Nanobody mutations at a histidine-centred site on TrmO

A histidine on a strand of the bacterial tRNA methyltransferase TrmO is the landmark of this site, surrounded by aliphatic side chains and small polar ones. The binder is a 121-residue nanobody, and both chains are numbered sequentially as shown. All structures and binding effects here come from computation, not experiment.

Target sequence: MQPPLTIIGIIHSELKKLEDCPRQEDEEAPEASLTILPAFRAGIKDITAGDELLLFSWLHKADRQTLSTRPRNNPNKSLTGVFSTRSPNRPNPIGLHRVSVRSVSDTGVINVSGLEVLNQTPLIDIKSVSNK

Starting nanobody: QVQLQESGGGLVQAGGSLRLSCAASRSIDDFVDMNWYRQPPGMQRELVATIIPDGKTFYADSVKGRFTISRDRARNTVYLQMNSLKPEDTGVYYCNALDVLPGRIELYQYWGQGTQVTVSS

In silico complex, binder last:
Amino acid sequence: MQPPLTIIGIIHSELKKLEDCPRQEDEEAPEASLTILPAFRAGIKDITAGDELLLFSWLHKADRQTLSTRPRNNPNKSLTGVFSTRSPNRPNPIGLHRVSVRSVSDTGVINVSGLEVLNQTPLIDIKSVSNK
Amino acid sequence: QVQLQESGGGLVQAGGSLRLSCAASRSIDDFVDMNWYRQPPGMQRELVATIIPDGKTFYADSVKGRFTISRDRARNTVYLQMNSLKPEDTGVYYCNALDVLPGRIELYQYWGQGTQVTVSS
Repeated sequence: MQPPLTIIGIIHSELKKLEDCPRQEDEEAPEASLTILPAFRAGIKDITAGDELLLFSWLHKADRQTLSTRPRNNPNKSLTGVFSTRSPNRPNPIGLHRVSVRSVSDTGVINVSGLEVLNQTPLIDIKSVSNK
Repeated sequence: QVQLQESGGGLVQAGGSLRLSCAASRSIDDFVDMNWYRQPPGMQRELVATIIPDGKTFYADSVKGRFTISRDRARNTVYLQMNSLKPEDTGVYYCNALDVLPGRIELYQYWGQGTQVTVSS
């Protein structure tokens, strides 16, 4: 028996490939759009601009057979078990992202900043960051 | 089952324009997004343009400023207006719709048959 997992939306962005680039002092955080499926739109009714959210993505292009990885700079003994890393290649490739809400449309699109994921990455959950 | 039918391809001189159409057999409001892809000769299929439910659009860098994706909801049709065409825009253009079924983690993609665009010097 496998617990069911439901995609609730799709992440749209300009990013086709993630790169490690030094940030300029004034560089803005990357923007993305979360397209929430109609069936789940009621769940976002209280999300507004200025909110911070935790997003759970499904990194659908990941190698799910990976149980060990090695850092690029470690020549000989860097083979590390995947659960001691943040590697996207893992049995359940769930990404965790903290984002800021810029706007919410009446068609279920949440525009966010601070998200660096590939275009068309599935969104599987959203949680509040509020600590009140 | 969803059916997508492209039309409007053809032969055009560099600098010219074409408008592609994609008629859907179902309401286009039912999909996560609608897309145009292209496959240049001898190369892999690549994403060209996307339109999402609020009307926001996204473009490949190579076509930004020259191509415009749009839709007509009443006719269940998506368009790609292609201006200032270059020889490197040559390829088969595919309409694509992305969908997700409840309780599944798999993305469903529906594809049209493609329409040939050839841009000559």

At the start, CDR1 of the binder meets this histidine, target His12. CDR2 extends toward target Thr107 and Val109, and CDR3 lies against target Leu5, Ile7 and Trp58.

The first design is p.Val100Thr + p.Arg104Thr, in CDR3. Binder Val100 rests against target Ile7 and Leu37, while Arg104 only grazes Leu5 and Ile7. The pair is predicted to bind better and becomes the current lead. Thr100 keeps the valine's contacts, Thr104 bonds main chain to main chain with target Leu5, and binder Gly103 gains a backbone hydrogen bond to Thr6. Closer backbone pairing may explain the gain, though neither mutation is tested alone.

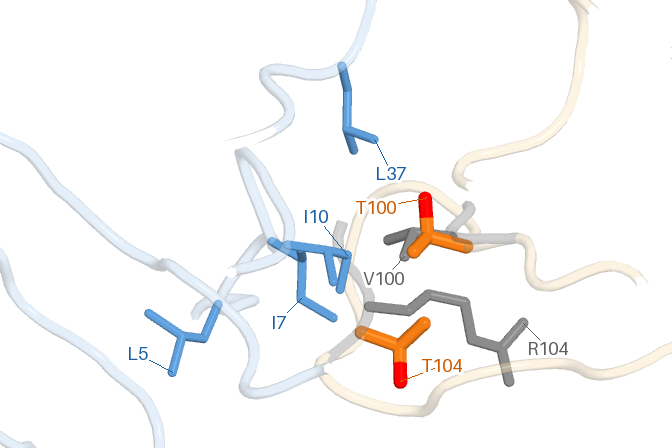
The p.Val100Thr + p.Arg104Thr positions, with old side chains gray, new ones orange, and target Leu5, Ile7, Ile10 and Leu37 blue. Each close-up shows one of several predicted models, with close polar atoms joined by dashes; the description keeps to bonds found in a majority of the models.

In CDR2, p.Asp54Gln + p.Phe58Tyr replaces an aspartate that contacts target Ser105 and Val109 and makes a backbone hydrogen bond to Thr107, and a phenylalanine lying on His12, Ser13 and Leu15. The design ranks lower than the current lead. Gln54 keeps only Val109, Tyr58 leaves Leu15, and binder Lys56 loses its hydrogen bond to target Asn111. Either mutation could be responsible.

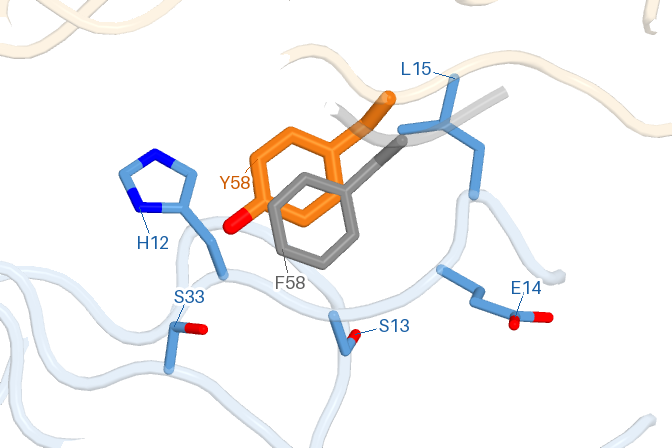
The p.Phe58Tyr mutation beside target His12, Ser13 and Leu15.

Binder Asp33, in CDR1, hydrogen-bonds to target His12 and Gln120. Shortening it with p.Asp33Ser gives a predicted loss. Serine still bonds to His12 but not to Gln120, and bonds from binder Lys56 and Thr104 also lapse. The longer carboxylate probably serves as a bridge between the two target residues.

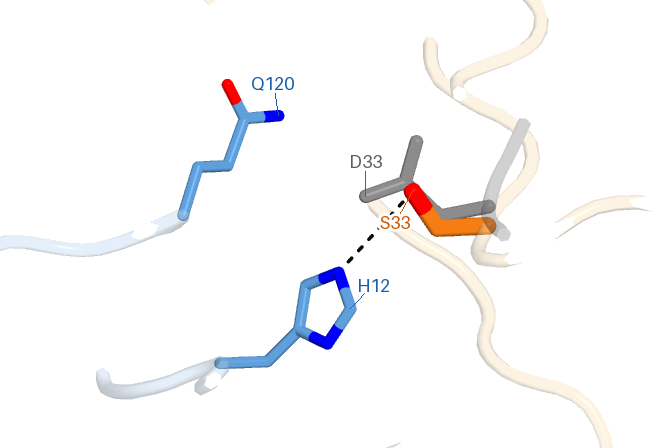
The p.Asp33Ser mutation with target His12 and Gln120.

The design p.Ile52Trp + p.Pro102His alters a CDR2 isoleucine seated against target His12 and Val109, and a CDR3 proline that brushes Thr6. It is predicted to bind far worse. The variant cannot be placed reliably on the target, so its contacts are unknown. Tryptophan may be too bulky here, but the new histidine could also contribute.

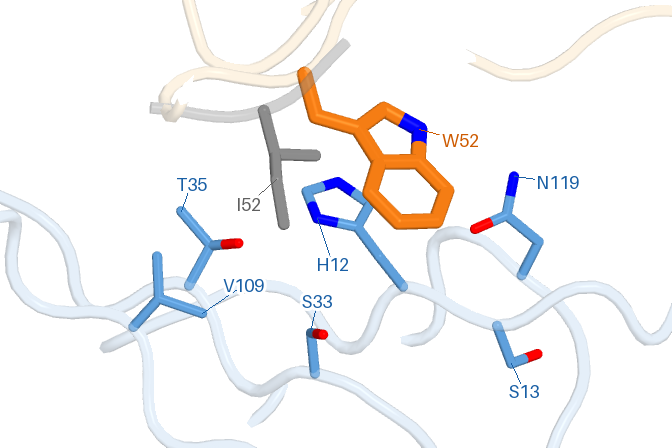
The p.Ile52Trp mutation among target His12, Ser33, Thr35 and Val109.

Next, p.Asp54Arg + p.Lys56Asn changes the aspartate bonded to target Thr107 and a CDR2 lysine that hydrogen-bonds to Ser33 and Asn111. The predicted loss is large. No dependable binding geometry emerges, so disruption of these polar contacts, perhaps through the charge reversal at position 54, is only a conjecture.

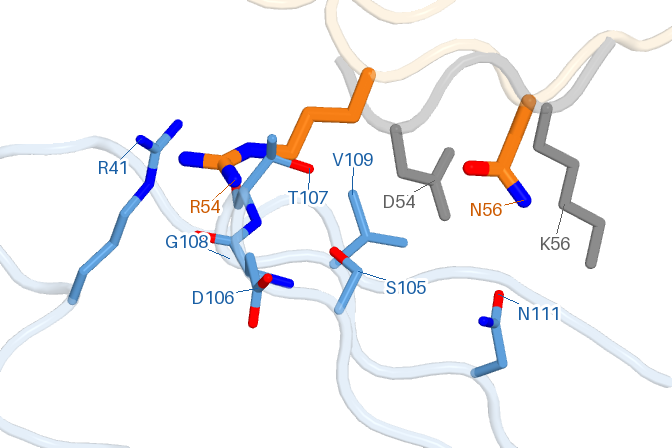
The p.Asp54Arg + p.Lys56Asn variant laid onto the earlier pose, near target Ser105, Thr107 and Asn111.

With p.Thr100Tyr, an aromatic ring replaces the CDR3 threonine that sits against target Ile7 and Leu37. The modelled interaction gets weaker. Tyrosine contacts target Pro38 instead, and binder Gly103 and Thr104 lose their backbone hydrogen bonds. The ring seems too large for a space that accepts valine or threonine.

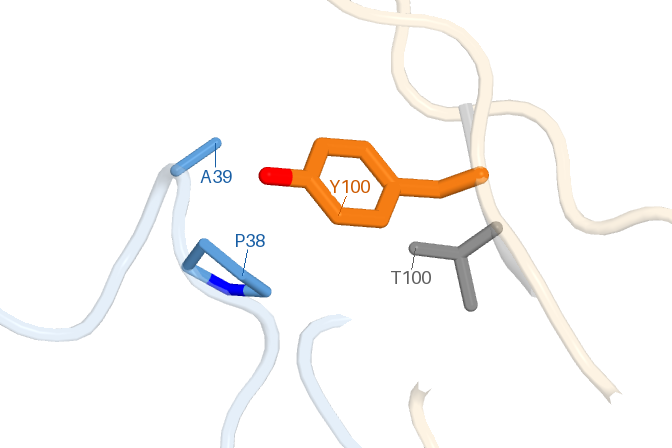
The p.Thr100Tyr mutation near target Pro38 and Ala39, with the old binder laid onto the new pose.

The single mutation p.Asp54Val removes the carboxylate beside target Ser105, Thr107 and Val109. It is computed to be unfavorable. Valine touches Thr107 and Val109 without the backbone hydrogen bond, while binder Ile52 leaves Val109 and Pro53 leaves Thr35. Aspartate therefore appears to help seat CDR2.

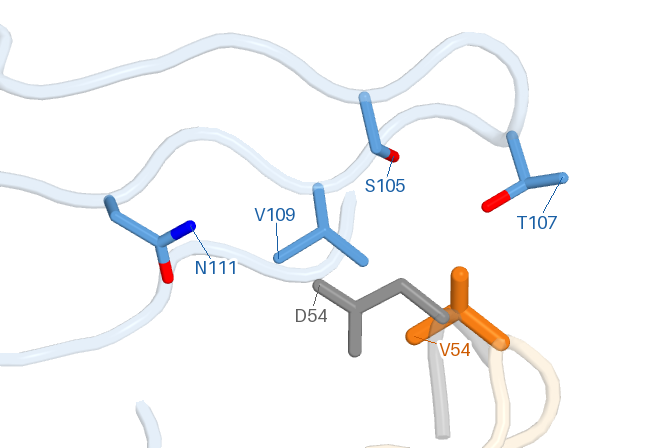
The p.Asp54Val mutation with target Ser105, Thr107 and Val109.

In p.Ile52Thr + p.Leu98Ile, the residues replaced are the isoleucine on target His12 and Val109 and a CDR3 leucine on Ile10 and Gln120. This design ranks lower. Thr52 retains only His12, Ile98 scarcely reaches Gln120, and binder Asp54 loses its bond to Thr107. Thinner hydrophobic packing at either position is a plausible cause.

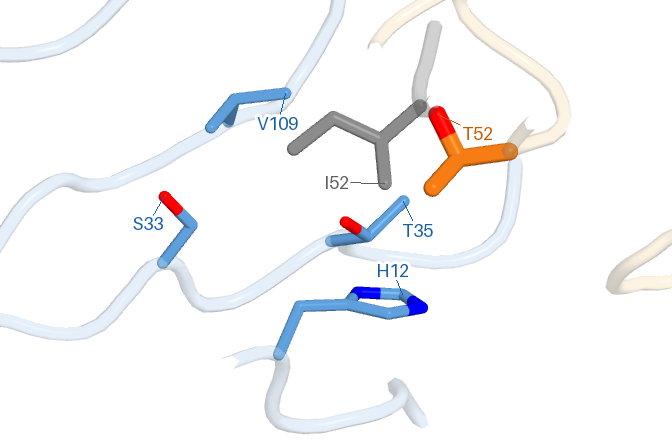
The p.Ile52Thr mutation beside target His12 and Val109.

The pair p.Asp54Ser + p.Thr104Gln changes residues that make backbone hydrogen bonds to target Thr107 and Leu5, respectively. The result is a predicted loss. Ser54 preserves its bond but leaves Ser105, whereas Gln104 merely skims Leu5 and Ile7, and binder Gly103 no longer bonds to Thr6. This suggests loosened CDR3 pairing, although serine may share the cost.

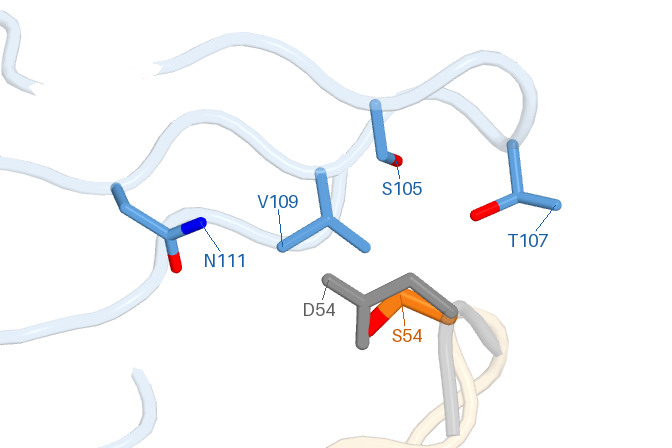
The p.Asp54Ser mutation with target Ser105, Thr107 and Val109.

Binder Tyr59, in CDR2, has only glancing contact with target Glu14 and Leu15. With p.Tyr59Asn, predicted binding is essentially unchanged, and the current lead stays. Asparagine just brushes Leu15, consistent with a peripheral position.

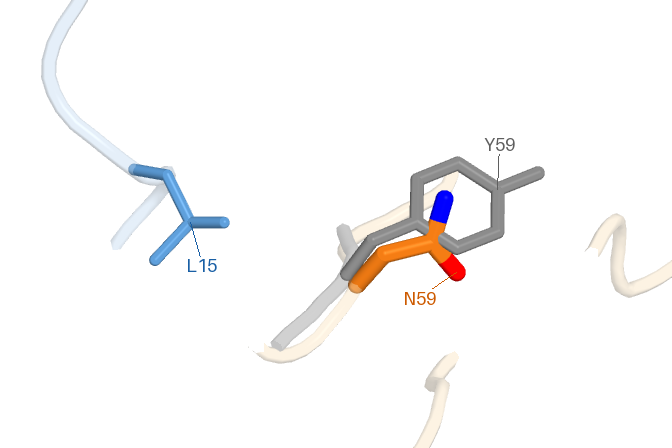
The p.Tyr59Asn mutation next to target Leu15.

The isomeric swap p.Ile105Leu affects a CDR3 residue lying against target Leu5, Ile7 and Trp58. It ranks higher and joins Thr100 and Thr104 in the current lead. Leucine contacts Leu5 and Trp58 and adds no partner, so the contacts do not explain the gain. Its different branching may simply suit this hydrophobic patch.

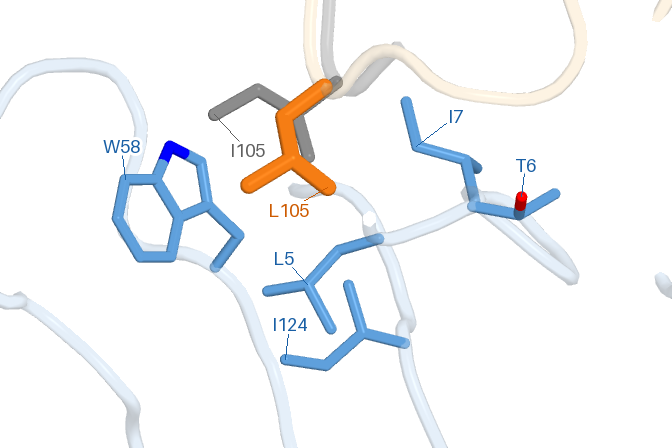
The p.Ile105Leu mutation among target Leu5, Ile7 and Trp58.

Back in CDR2, p.Pro53Trp + p.Phe58Gln replaces a proline on target Thr35 and Val109 and the phenylalanine, now on His12 and Ser13. The design is predicted to bind worse. Trp53 reaches Thr35, Pro38 and Thr107, but binder Ile52 and Asp54 come off Val109, and Gln58 makes only marginal contacts. Loop displacement and lost packing at position 58 may both matter.

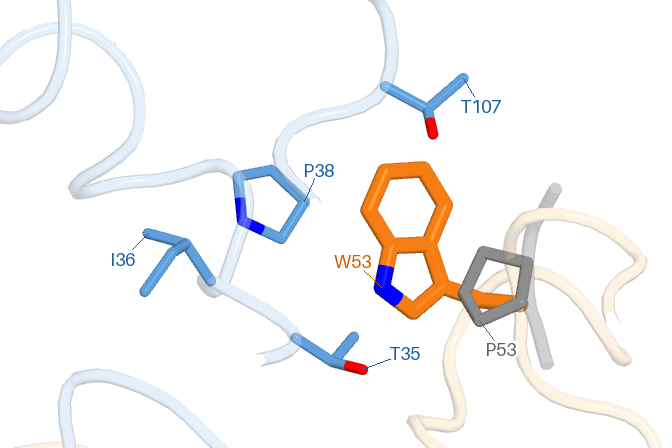
The p.Pro53Trp mutation near target Thr35, Pro38 and Thr107, with the old binder laid onto the new pose.

The design p.Phe58Arg + p.Leu107Met changes that same phenylalanine on target His12 and Ser13, along with a CDR3 leucine touching Pro122. The modelled interaction gets stronger, and both mutations enter the current lead. Arg58 lies along His12, Ser13 and Leu15 and hydrogen-bonds to Ser33, while Met107 adds Ile10 and His60 to Pro122. Binder Lys56 gives up its bond to Ser33, and framework Lys64 loses its salt bridge to target Glu14. The broader contacts apparently outweigh these losses, but the credit cannot be divided.

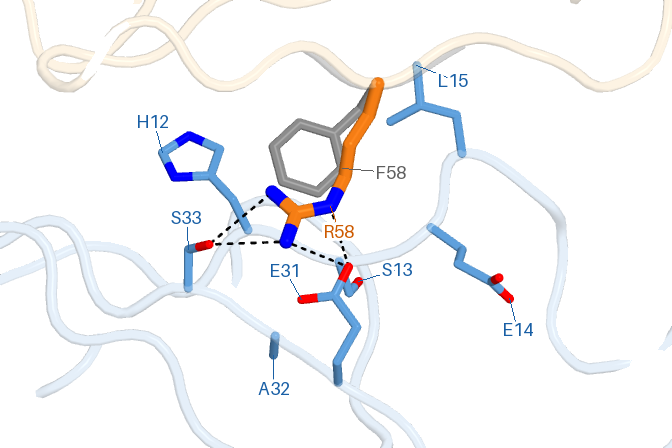
The p.Phe58Arg mutation with target His12, Ser13, Leu15 and Ser33.

A branched side chain is added by p.Gly103Ile to the CDR3 glycine that makes a backbone hydrogen bond to target Thr6. The mutation is computed to be unfavorable. The bond disappears, isoleucine only grazes target Pro4, Leu5 and Thr6, and binder Thr100 and Leu105 lose some packing. Glycine may permit a backbone shape that isoleucine resists.

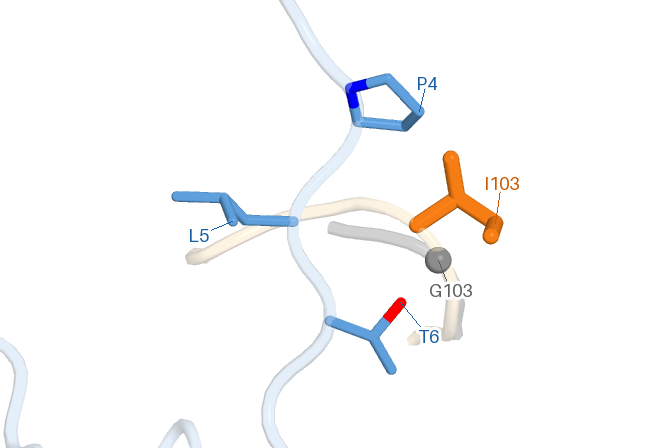
The p.Gly103Ile mutation beside target Pro4, Leu5 and Thr6.

In p.Pro53Ser + p.Asp54Phe, both original residues touch target Val109, with the proline also on Thr35 and the aspartate bonded to Thr107. The design ranks far lower. Ser53 has no persistent contact, Phe54 lies against target Arg41 and Thr107 without the hydrogen bond, and binder Ile52 and Arg58 lose packing. CDR2 probably shifts out of place, even though binder Lys56 regains its bonds.

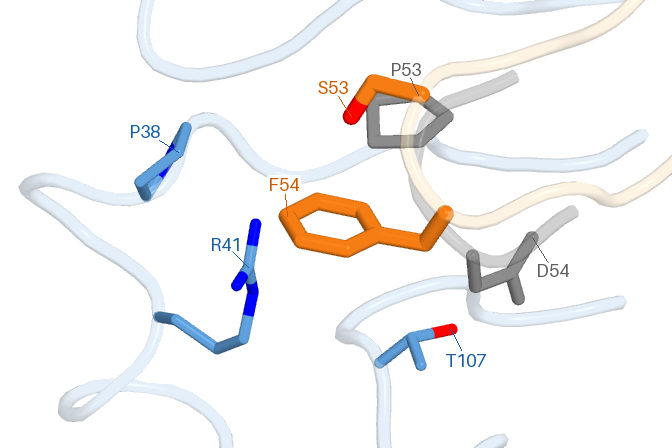
The p.Pro53Ser + p.Asp54Phe mutations near target Pro38, Arg41 and Thr107, with the old binder laid onto the new pose.

The mutation p.Leu105Lys puts a charged side chain where leucine contacts target Leu5, Thr6 and Trp58. The modelled interaction gets much weaker. Lysine barely reaches Leu5, Thr6 and Ile7 and leaves Trp58. Binder Gly103 loses its backbone bond to Thr6, and Thr104 loses its own, which in the current lead goes to target Ile7. The nonpolar patch likely cannot accommodate the charge, unsettling the adjoining loop.

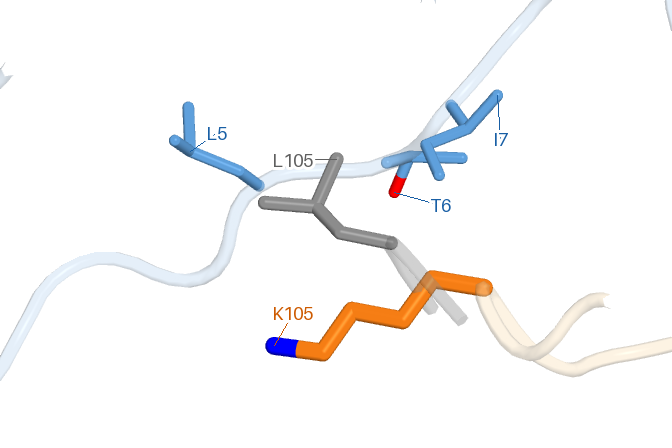
The p.Leu105Lys mutation near target Leu5, Thr6 and Ile7, with the old binder laid onto the new pose.

The best design overall is p.Phe58Arg + p.Val100Thr + p.Arg104Thr + p.Ile105Leu + p.Leu107Met. It is predicted to bind far better than the start, with moderate confidence in the modelled interface.

Final nanobody: QVQLQESGGGLVQAGGSLRLSCAASRSIDDFVDMNWYRQPPGMQRELVATIIPDGKTRYADSVKGRFTISRDRARNTVYLQMNSLKPEDTGVYYCNALDTLPGTLEMYQYWGQGTQVTVSS

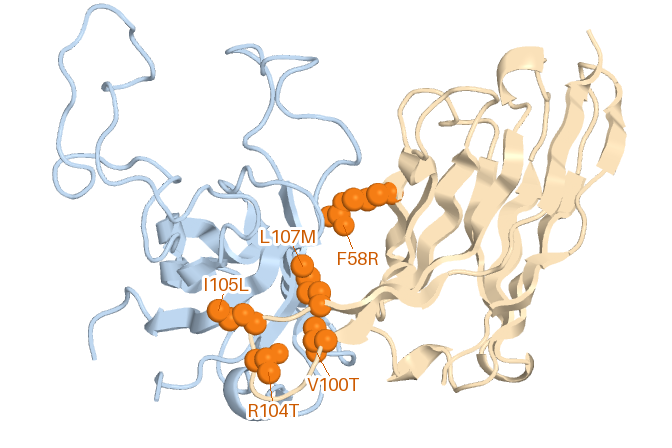
The whole final complex, with the target pale blue, the binder pale orange and side chains that differ from the start as orange spheres.

The predictions favor a binder whose CDR3 backbone pairs with the target stretch from Leu5 to Ile7. That loop does best with compact Thr100, flexible Gly103 and Thr104, an aliphatic Leu105 against target Trp58, and hydrophobic Leu98 and Met107 on target Ile10. Around target His12, they favor binder Asp33 bridging to Gln120, a medium-sized hydrophobe at 52, and Arg58, which both packs and hydrogen-bonds. Binder Pro53 and Asp54 appear to hold CDR2 against target Thr107 and Val109, while position 59 seems to matter little.

The predictions disfavor lysine at binder position 105, bulky residues at 100 or 103, shortening Asp33 and replacing Asp54. The preferences at 52, 53, 58, 98, 104 and 107 rest on paired mutations and are less certain.